# A nanobody against a bacterial response regulator

The target is a response regulator from the Rhizobium/Agrobacterium group, possibly a single domain of it, and the binder is a nanobody. All structures and effects described here come from computation, with no experiment behind them.

Target sequence: MEKLRILLAEDEPLISIFFAELLVEMGYEVCAIEVTEDAAVEAATRLKPDLLIVDRHLKQGSGIVAVARILKEGPVSYIFMTGDRLVREEVPANAIILQKPFLDADVDQAIHAAMQAAGRPF

Starting nanobody: EVQLVESGGGLVQPGGSLRLSCAASDYDDDNDVSGWYRQAPGKGREFVAAIETEGTTYYADSVKGRFTISRDNSKNTVYLQMNSLRAEDTAVYYCAAVEENPLRVSYWGQGTQVTVSS

This is the structural model for those sequences.
């Protein structure tokens, strides 16, 4: 069965480790874990993931800017993560947002919503 | 709610060893990730090491080969064996865990001081 391939951009190591394991347990593939804006863009270009899950803030740069840069090269589904208040004007109006703290079910719902918004079956 | 209690810190000479322990009051989950962070005076909190429930370990580059993280699930305890200690390892060491439902990295103890002095 072809697994959904996810690029995770998260600079908090405990969260990225746990979240990657959770995604694998849900039946997804984590094809990259990146901690900076530039690394996330480079990995997305090279690996062509099906879905981006990116934290608003990264070690050097922004997940919001990383997604905008990746989208210039073609459509891709994405989810933003944030631990604090996100100003909706910083992201596309229909962007899927995972507000920390969230439940496992919120993750699965966000992934389905993001893939449906792009019109991609899975 | 999980409470984390760090112990095992102290004063040690360069090249010495210490073993830190982190005990959890209600720790019991298969999907937990536990780890250690440290904070030196005037610096931000720095990742040190993490361990998954099934035993996979992760280390910051600055401690690879010198520190070993382990866990004993029967005692709800995570350990950090610190060998070949250096002055730059001086910090307050904090245990941390990922909490399920809702997901967050939010459990921090009071910390345990490690001081490496020549």
């Amino acid at each position: 069965m072809e697994k959904l391939r996810i690029l995770l951009a998260e600079d908090e190591p405990l969260i990225s480790i746990f979240f990657a394991e959770l995604l694998v347990e849900m039946g997804y593939e984590v094809c990259a874990i990146e901690v900076t804006e530039d690394a996330a863009v480079e990995a997305a270009t090279r690996l062509k993931p099906d879905l981006l899950i990116v934290d608003r803030h990264l070690k050097q740069g922004s997940g919001i800017v990383a997604v905008a840069r990746i989208l210039k090269e073609g459509p891709v589904s994405y989810i933003f993560m944030t631990g604090d208040r996100l100003v909706r004007e910083e992201v596309p109006a229909n962007a899927i947002i995972l507000q920390k703290p969230f439940l496992d079910a919120d993750v699965d719902q966000a992934i389905h919503a993001a893939m449906q918004a792009a019109g991609r079956p899975f | 709610e999980v409470q984390l209690v760090e112990s095992g810190g102290g004063l040690v000479q360069p090249g010495g060893s210490l073993r830190l322990s982190c005990a959890a009051s209600d720790y019991d989950d298969d999907n937990d990730v536990s780890g250690w962070y440290r904070q030196a005076p005037g610096k931000g909190r720095e990742f040190v090491a993490a361990i998954e429930t099934e035993g996979t370990t992760y280390y910051a580059d600055s401690v690879k080969g010198r520190f070993t993280i382990s866990r004993d699930n029967s005692k709800n305890t995570v350990y950090l064996q610190m060998n070949s200690l250096r002055a730059e390892d001086t910090a307050v060491y904090y245990c941390a865990a990922v909490e399920e439902n809702p997901l967050r990295v939010s459990y921090w103890g009071q910390g345990t001081q490690v001081t490496v002095s020549s």

Residues are numbered sequentially along each chain, without antibody numbering conventions.

The starting design lies against a greasy helix bearing the target's Pro13, Leu14, Ile15, Ile17 and Phe18. From the nanobody's framework, Tyr37 hydrogen-bonds to the target's Glu12 and Leu14 backbone, while Phe47 covers Pro13. Val33 in CDR1 and Glu52 and Tyr58 in CDR2 gather around Ile17. CDR3 runs from the helix to a target loop, where the binder's Leu103 makes a backbone hydrogen bond with the target's Phe102.

Each design is made from, and compared with, the best one so far, called the baseline. Edits always refer to the nanobody.

## The CDRs along the target helix

Problem: What does A50V, in CDR2, do to the starting design?

Solution: It is predicted to be harmful. The binder's Ala50 only grazes the target's Leu14 and Ile17, and with valine the model cannot place the nanobody reliably. What looks like a gap to fill may be too tight for a branched side chain.

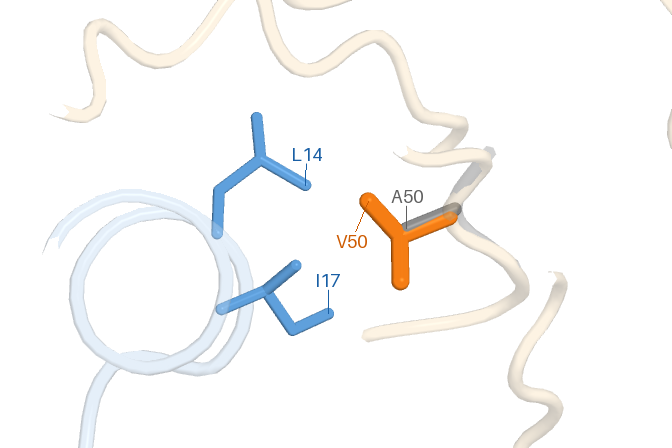
A50V laid onto the earlier pose near target Leu14 and Ile17, with the old side chain gray, the new one orange and target residues blue. Here and below, any dashes link polar atoms that lie close in one sampled model; the text goes by what most predictions agree on, which may be fewer bonds.

Problem: How does V33G, in CDR1, fare?

Solution: Predicted binding is reduced. The binder's Val33 rests against the target's Ile17 and Phe18, and no dependable pose emerges with glycine. Removing the side chain entirely probably costs hydrophobic contact and may loosen the loop.

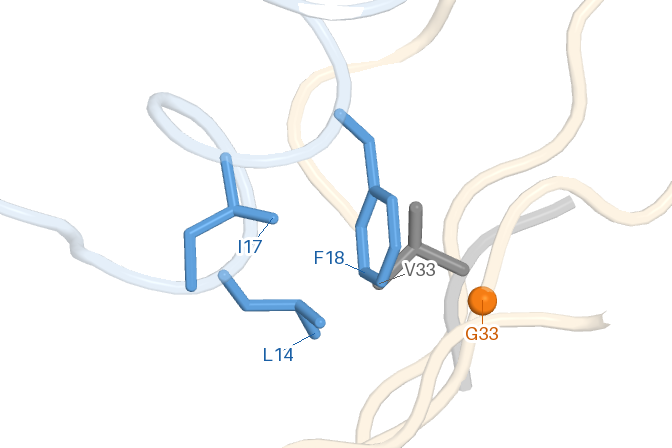
V33G beside target Leu14, Ile17 and Phe18.

Problem: What happens with L103R in CDR3?

Solution: The design is less likely to bind, by the model. The binder's Leu103 nestles against the target's Phe18 and Phe102, whereas the arginine version has no settled position. A charge is presumably costly to bury between these nonpolar rings.

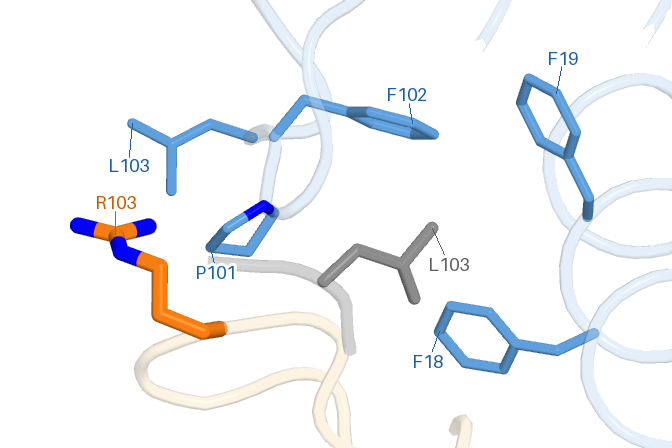
L103R with target Phe18, Phe19 and Phe102 among the residues drawn.

Problem: What comes of editing all three CDRs with V33L+Y58R+L103I+V105S?

Solution: The modelled interaction gets weaker, and the pose becomes uncertain. Arginine replaces the ring lying on the target's Ile17, serine replaces the valine touching Ile15, and both side chains at Phe18 change shape. Added polarity on a greasy surface is a plausible cause, but no edit can be singled out.

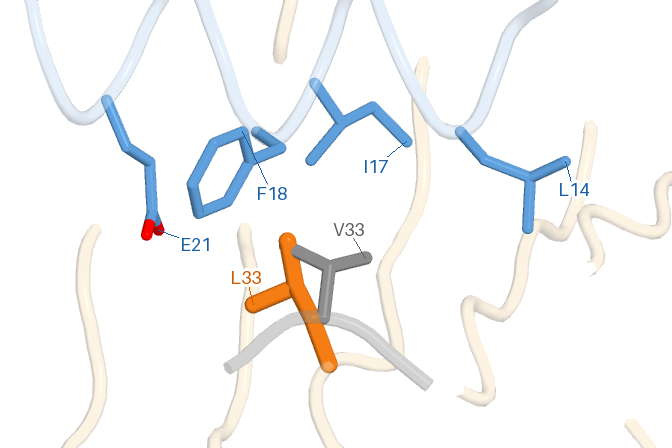
V33L near target Leu14, Ile17, Phe18 and Glu21.

Problem: How does V33F+E100Y+N101G+R104L, in CDR1 and CDR3, compare?

Solution: This set is predicted to be harmful. The binder's Val33 and Glu100 both touch the target's Phe18, Asn101 meets the target's Leu103, and Arg104 brushes Pro101. Two new rings might crowd Phe18, though the model offers no trustworthy arrangement in which to check.

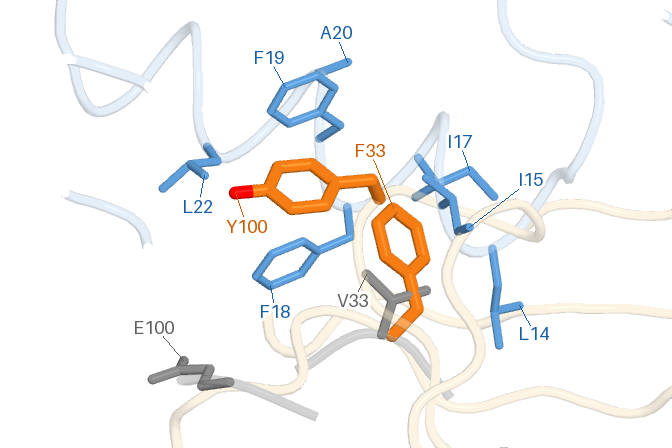
V33F+E100Y laid onto the earlier pose, around target Leu14, Ile17 and Phe18.

Problem: What about N31Y+V33F+E52A+V105Y, spread over the three CDRs?

Solution: Predicted binding is reduced, with no clear docking position. Alanine removes the binder's Glu52 charge from beside the target's Glu21, which ought to ease repulsion. However, three bulky rings arrive at positions near Phe18 and Ile15, and they could mask any benefit.

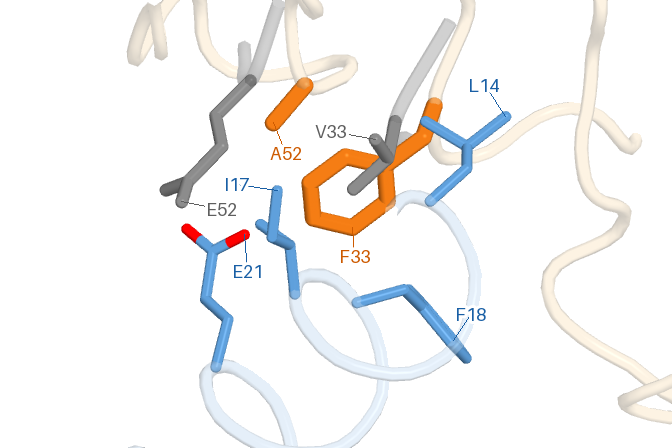
V33F+E52A beside target Ile17, Phe18 and Glu21.

## CDR3 and the helix's first turns

Problem: What is the effect of V105I, late in CDR3?

Solution: Predicted binding is improved, and this design becomes the baseline. Where valine touches only the target's Ile15, isoleucine also reaches Glu12 and Leu14. One extra carbon appears to extend the contact while keeping the branched, nonpolar shape. Elsewhere, the binder's Asn101 gains contact with the target's Asp104.

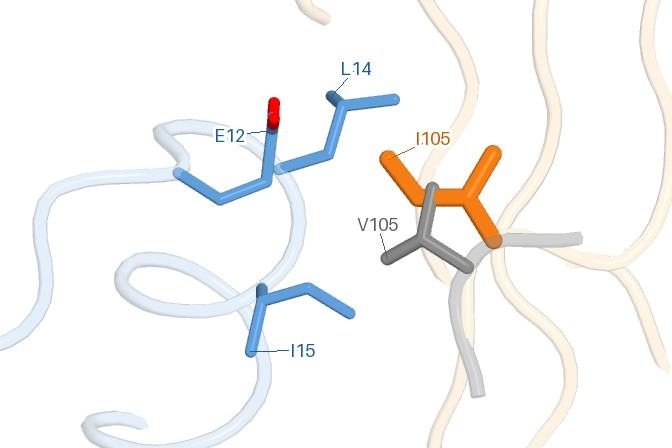
V105I with target Glu12, Leu14 and Ile15.

Problem: With Ile105 in place, how does S34D+A50R+Y58I+L103G do?

Solution: The modelled interaction gets much weaker, and the nanobody cannot be placed with confidence. In this baseline, the binder's Leu103 sits among the target's Ile15, Phe18, Phe19 and Phe102, a pocket that glycine would leave empty. Two charges also arrive near Leu14, and the ring at Ile17 goes. Any of these could contribute.

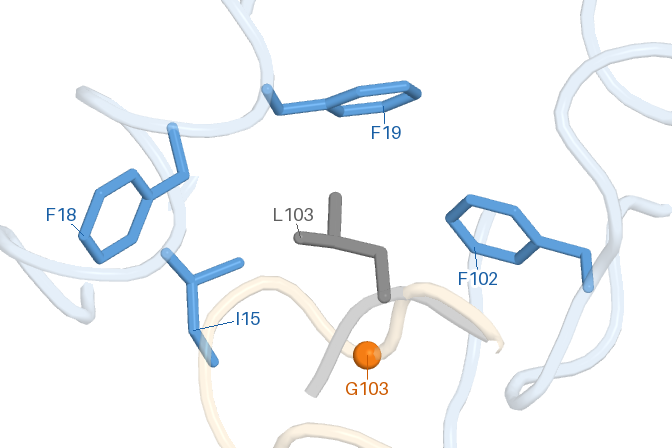
L103G among target Ile15, Phe18, Phe19 and Phe102.

Problem: And G35S+A50F+Y58N+L103K, again across all three CDRs?

Solution: By the model, this design is far less likely to bind, and its pose is unresolved. Larger side chains replace the binder's Gly35 and Ala50 near the target's Leu14, and polar asparagine replaces the tyrosine at Ile17. Lysine brings a charge to the Phe102 pocket, echoing L103R, although its share of the harm is unknown.

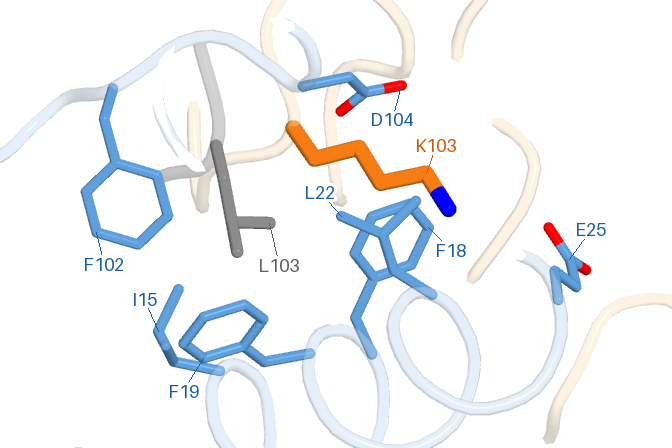
L103K laid onto the earlier pose, near target Ile15, Phe18, Phe19 and Phe102.

## CDR2 and the middle of the helix

Problem: What follows from E52Y+Y58V+V98I+P102F, in CDR2 and CDR3?

Solution: Predicted binding is greatly reduced. The charge facing the target's Glu21 is removed, but the side chain at Ile17 shrinks, and those at Leu14 and the target's Pro101 grow. No reliable complex results, so the contacts cannot say which change matters.

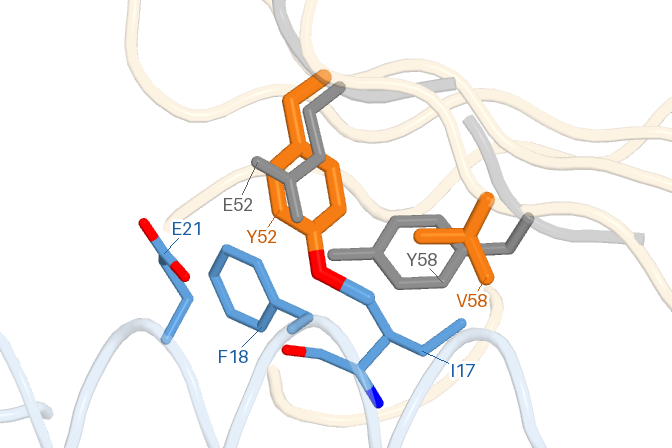
E52Y+Y58V near target Ile17, Phe18 and Glu21.

Problem: What does E52L do on its own?

Solution: The modelled interaction gets much stronger, making this the new baseline. The binder's Glu52 holds a negative charge close to the target's Glu21. Leucine instead lies against Ile17, Phe18 and Glu21, probably both relieving repulsion and burying greasy surface.

The neighbours adjust too. The binder's Ser34 meets Phe18 and its Phe47 meets Ile17, while Val33 loses both of those target residues. The binder's Glu100 is also no longer close to the like-charged target Asp104.

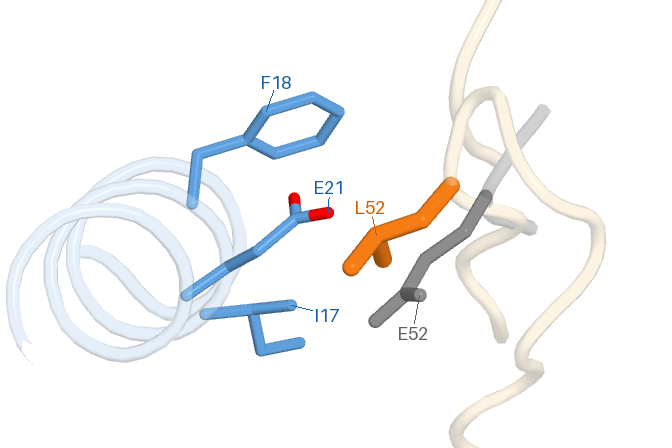
E52L with target Ile17, Phe18 and Glu21.

## The surface around Phe18 and Phe102

Problem: With Leu52 and Ile105 carried forward, how does L103W in CDR3 fare?

Solution: It is predicted to be very harmful. Tryptophan touches the target's Phe102 and hydrogen-bonds to its backbone, but lacks leucine's contacts with Ile15, Phe18 and Phe19. The binder's Ser34, Leu52 and Glu100 also lose Phe18, despite new helix contacts from Val33 and Val98. In these surroundings, the large ring seems unable to settle into the pocket.

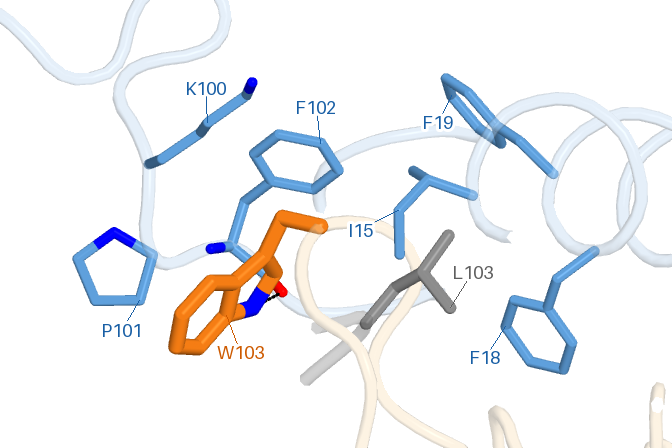
L103W with target Ile15, Phe18, Phe19 and the Lys100–Phe102 stretch.

Problem: What results from S34N+G35L+L52F+V98T, touching all three CDRs?

Solution: The design is much less likely to bind, by the model, which finds no convincing placement. Side chains grow at three positions facing the target's Leu14, Ile17 and Phe18, and threonine adds a hydroxyl where Val98 meets Leu14 and Phe18. Crowding and polarity are both possible explanations.

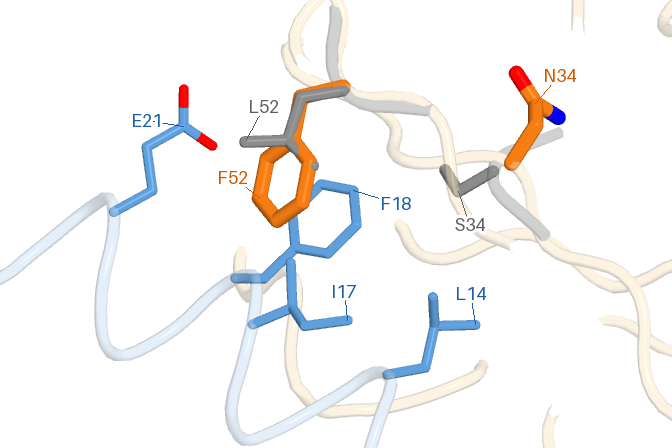
L52F+S34N laid onto the earlier pose, near target Leu14, Ile17, Phe18 and Glu21.

Problem: How does V33A+E54S+P102S+L103W compare with the same baseline?

Solution: Predicted binding is improved, and all four edits enter the baseline. Tryptophan now contacts the target's Phe18, Phe19, Leu22, Lys100 and Phe102, with hydrogen bonds to Lys100 and the Phe102 backbone. The binder's Ser102 only skims the target loop on which proline rested, and Ala33 touches Leu14, where valine had no steady partner.

In CDR2, Ser54 trades a like-charge encounter with the target's Glu21 for a hydrogen bond, and Thr56 bonds to Glu21 too. Phe18 gains the binder's Asp32 as a neighbour while losing Ser34, Val98 and Glu100.

Since L103W alone is predicted to be very harmful, its companions evidently matter. Replacing the rigid proline may let the ring seat itself, but no design isolates that idea.

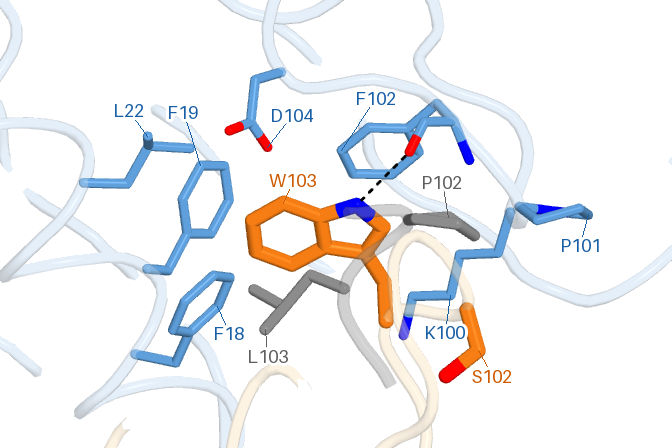
L103W+P102S among target Phe18, Phe19, Leu22, Lys100 and Phe102.

## CDR1 beside Leu14 and Phe18

Problem: What does S34I, in CDR1, do to this baseline?

Solution: The modelled interaction gets weaker. Serine and isoleucine alike make only glancing contact with the target's Leu14, so the contacts do not explain the loss.

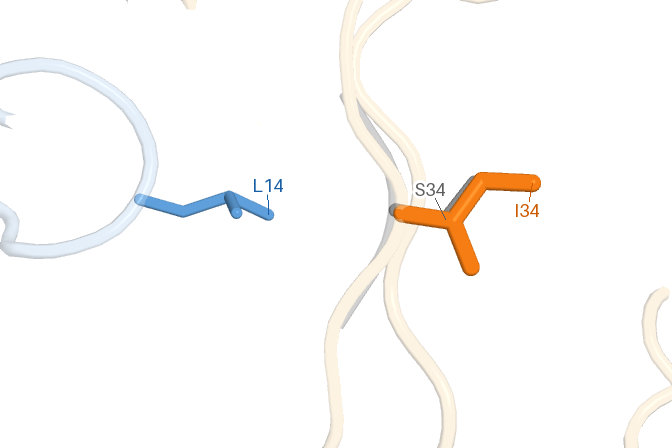
S34I near target Leu14.

Problem: What about D32M, in the same loop?

Solution: Predicted binding is essentially unchanged, and the baseline stays. The binder's Asp32 touches the target's Phe18, while methionine finds no lasting partner. The binder's Ala33 shifts from Leu14 to Phe18, and Thr53 and Val98 also reach that ring, perhaps compensating.

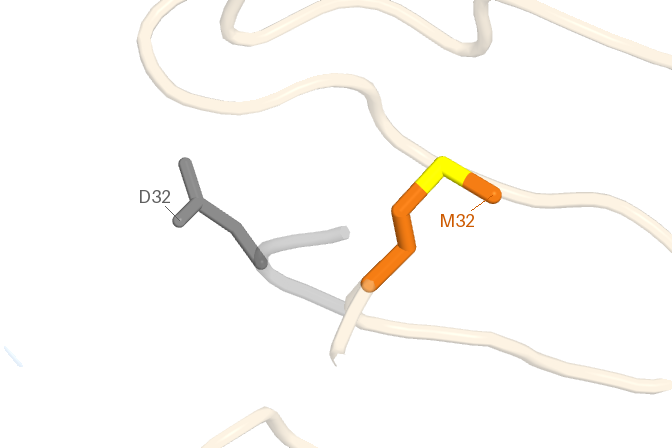
D32M, with the old binder laid onto the new pose and no target residue close enough to draw.

## The whole interface

The best design carries V33A+E52L+E54S+P102S+L103W+V105I. By the model, it is far more likely to bind than the starting nanobody, and its interface is predicted with confidence.

Final nanobody: EVQLVESGGGLVQPGGSLRLSCAASDYDDDNDASGWYRQAPGKGREFVAAILTSGTTYYADSVKGRFTISRDNSKNTVYLQMNSLRAEDTAVYYCAAVEENSWRISYWGQGTQVTVSS

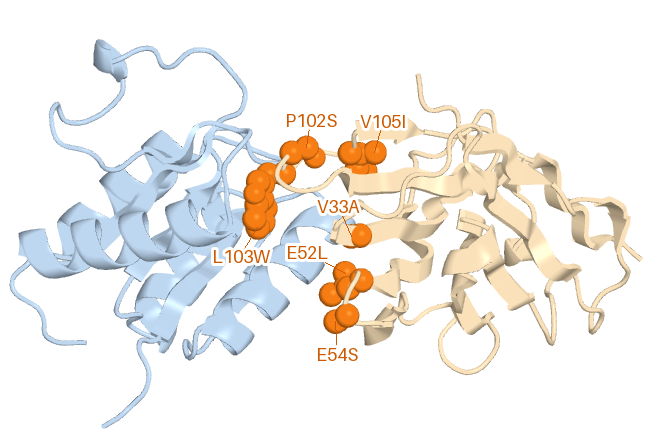
The final complex, with the target pale blue, the binder pale orange and side chains that differ from the start as orange spheres.

The predictions favor closely fitted nonpolar side chains along the target's helix: the binder's Leu52 at Ile17 and Phe18, Val98 at Leu14 and Ile15, and Ile105 near Glu12. Aromatic Tyr37, Phe47 and Tyr58 stay on the helix, with Tyr37 also supplying hydrogen bonds, though none is tested alone. Around the target's Glu21, the predictions favor uncharged neighbours, with Leu52 beside it and the hydroxyls of Ser54 and Thr56 bonding to it.

The pocket at the target's Phe18, Phe19 and Phe102 appears to want a hydrophobic residue at binder position 103, with CDR3 hydrogen-bonded to the Phe102 backbone. Leucine serves there, while tryptophan is favored only alongside V33A+E54S+P102S.

The predictions argue against a positive charge at binder position 103, acidic residues facing Glu21, glycine at 33, and added bulk at 34 or 50.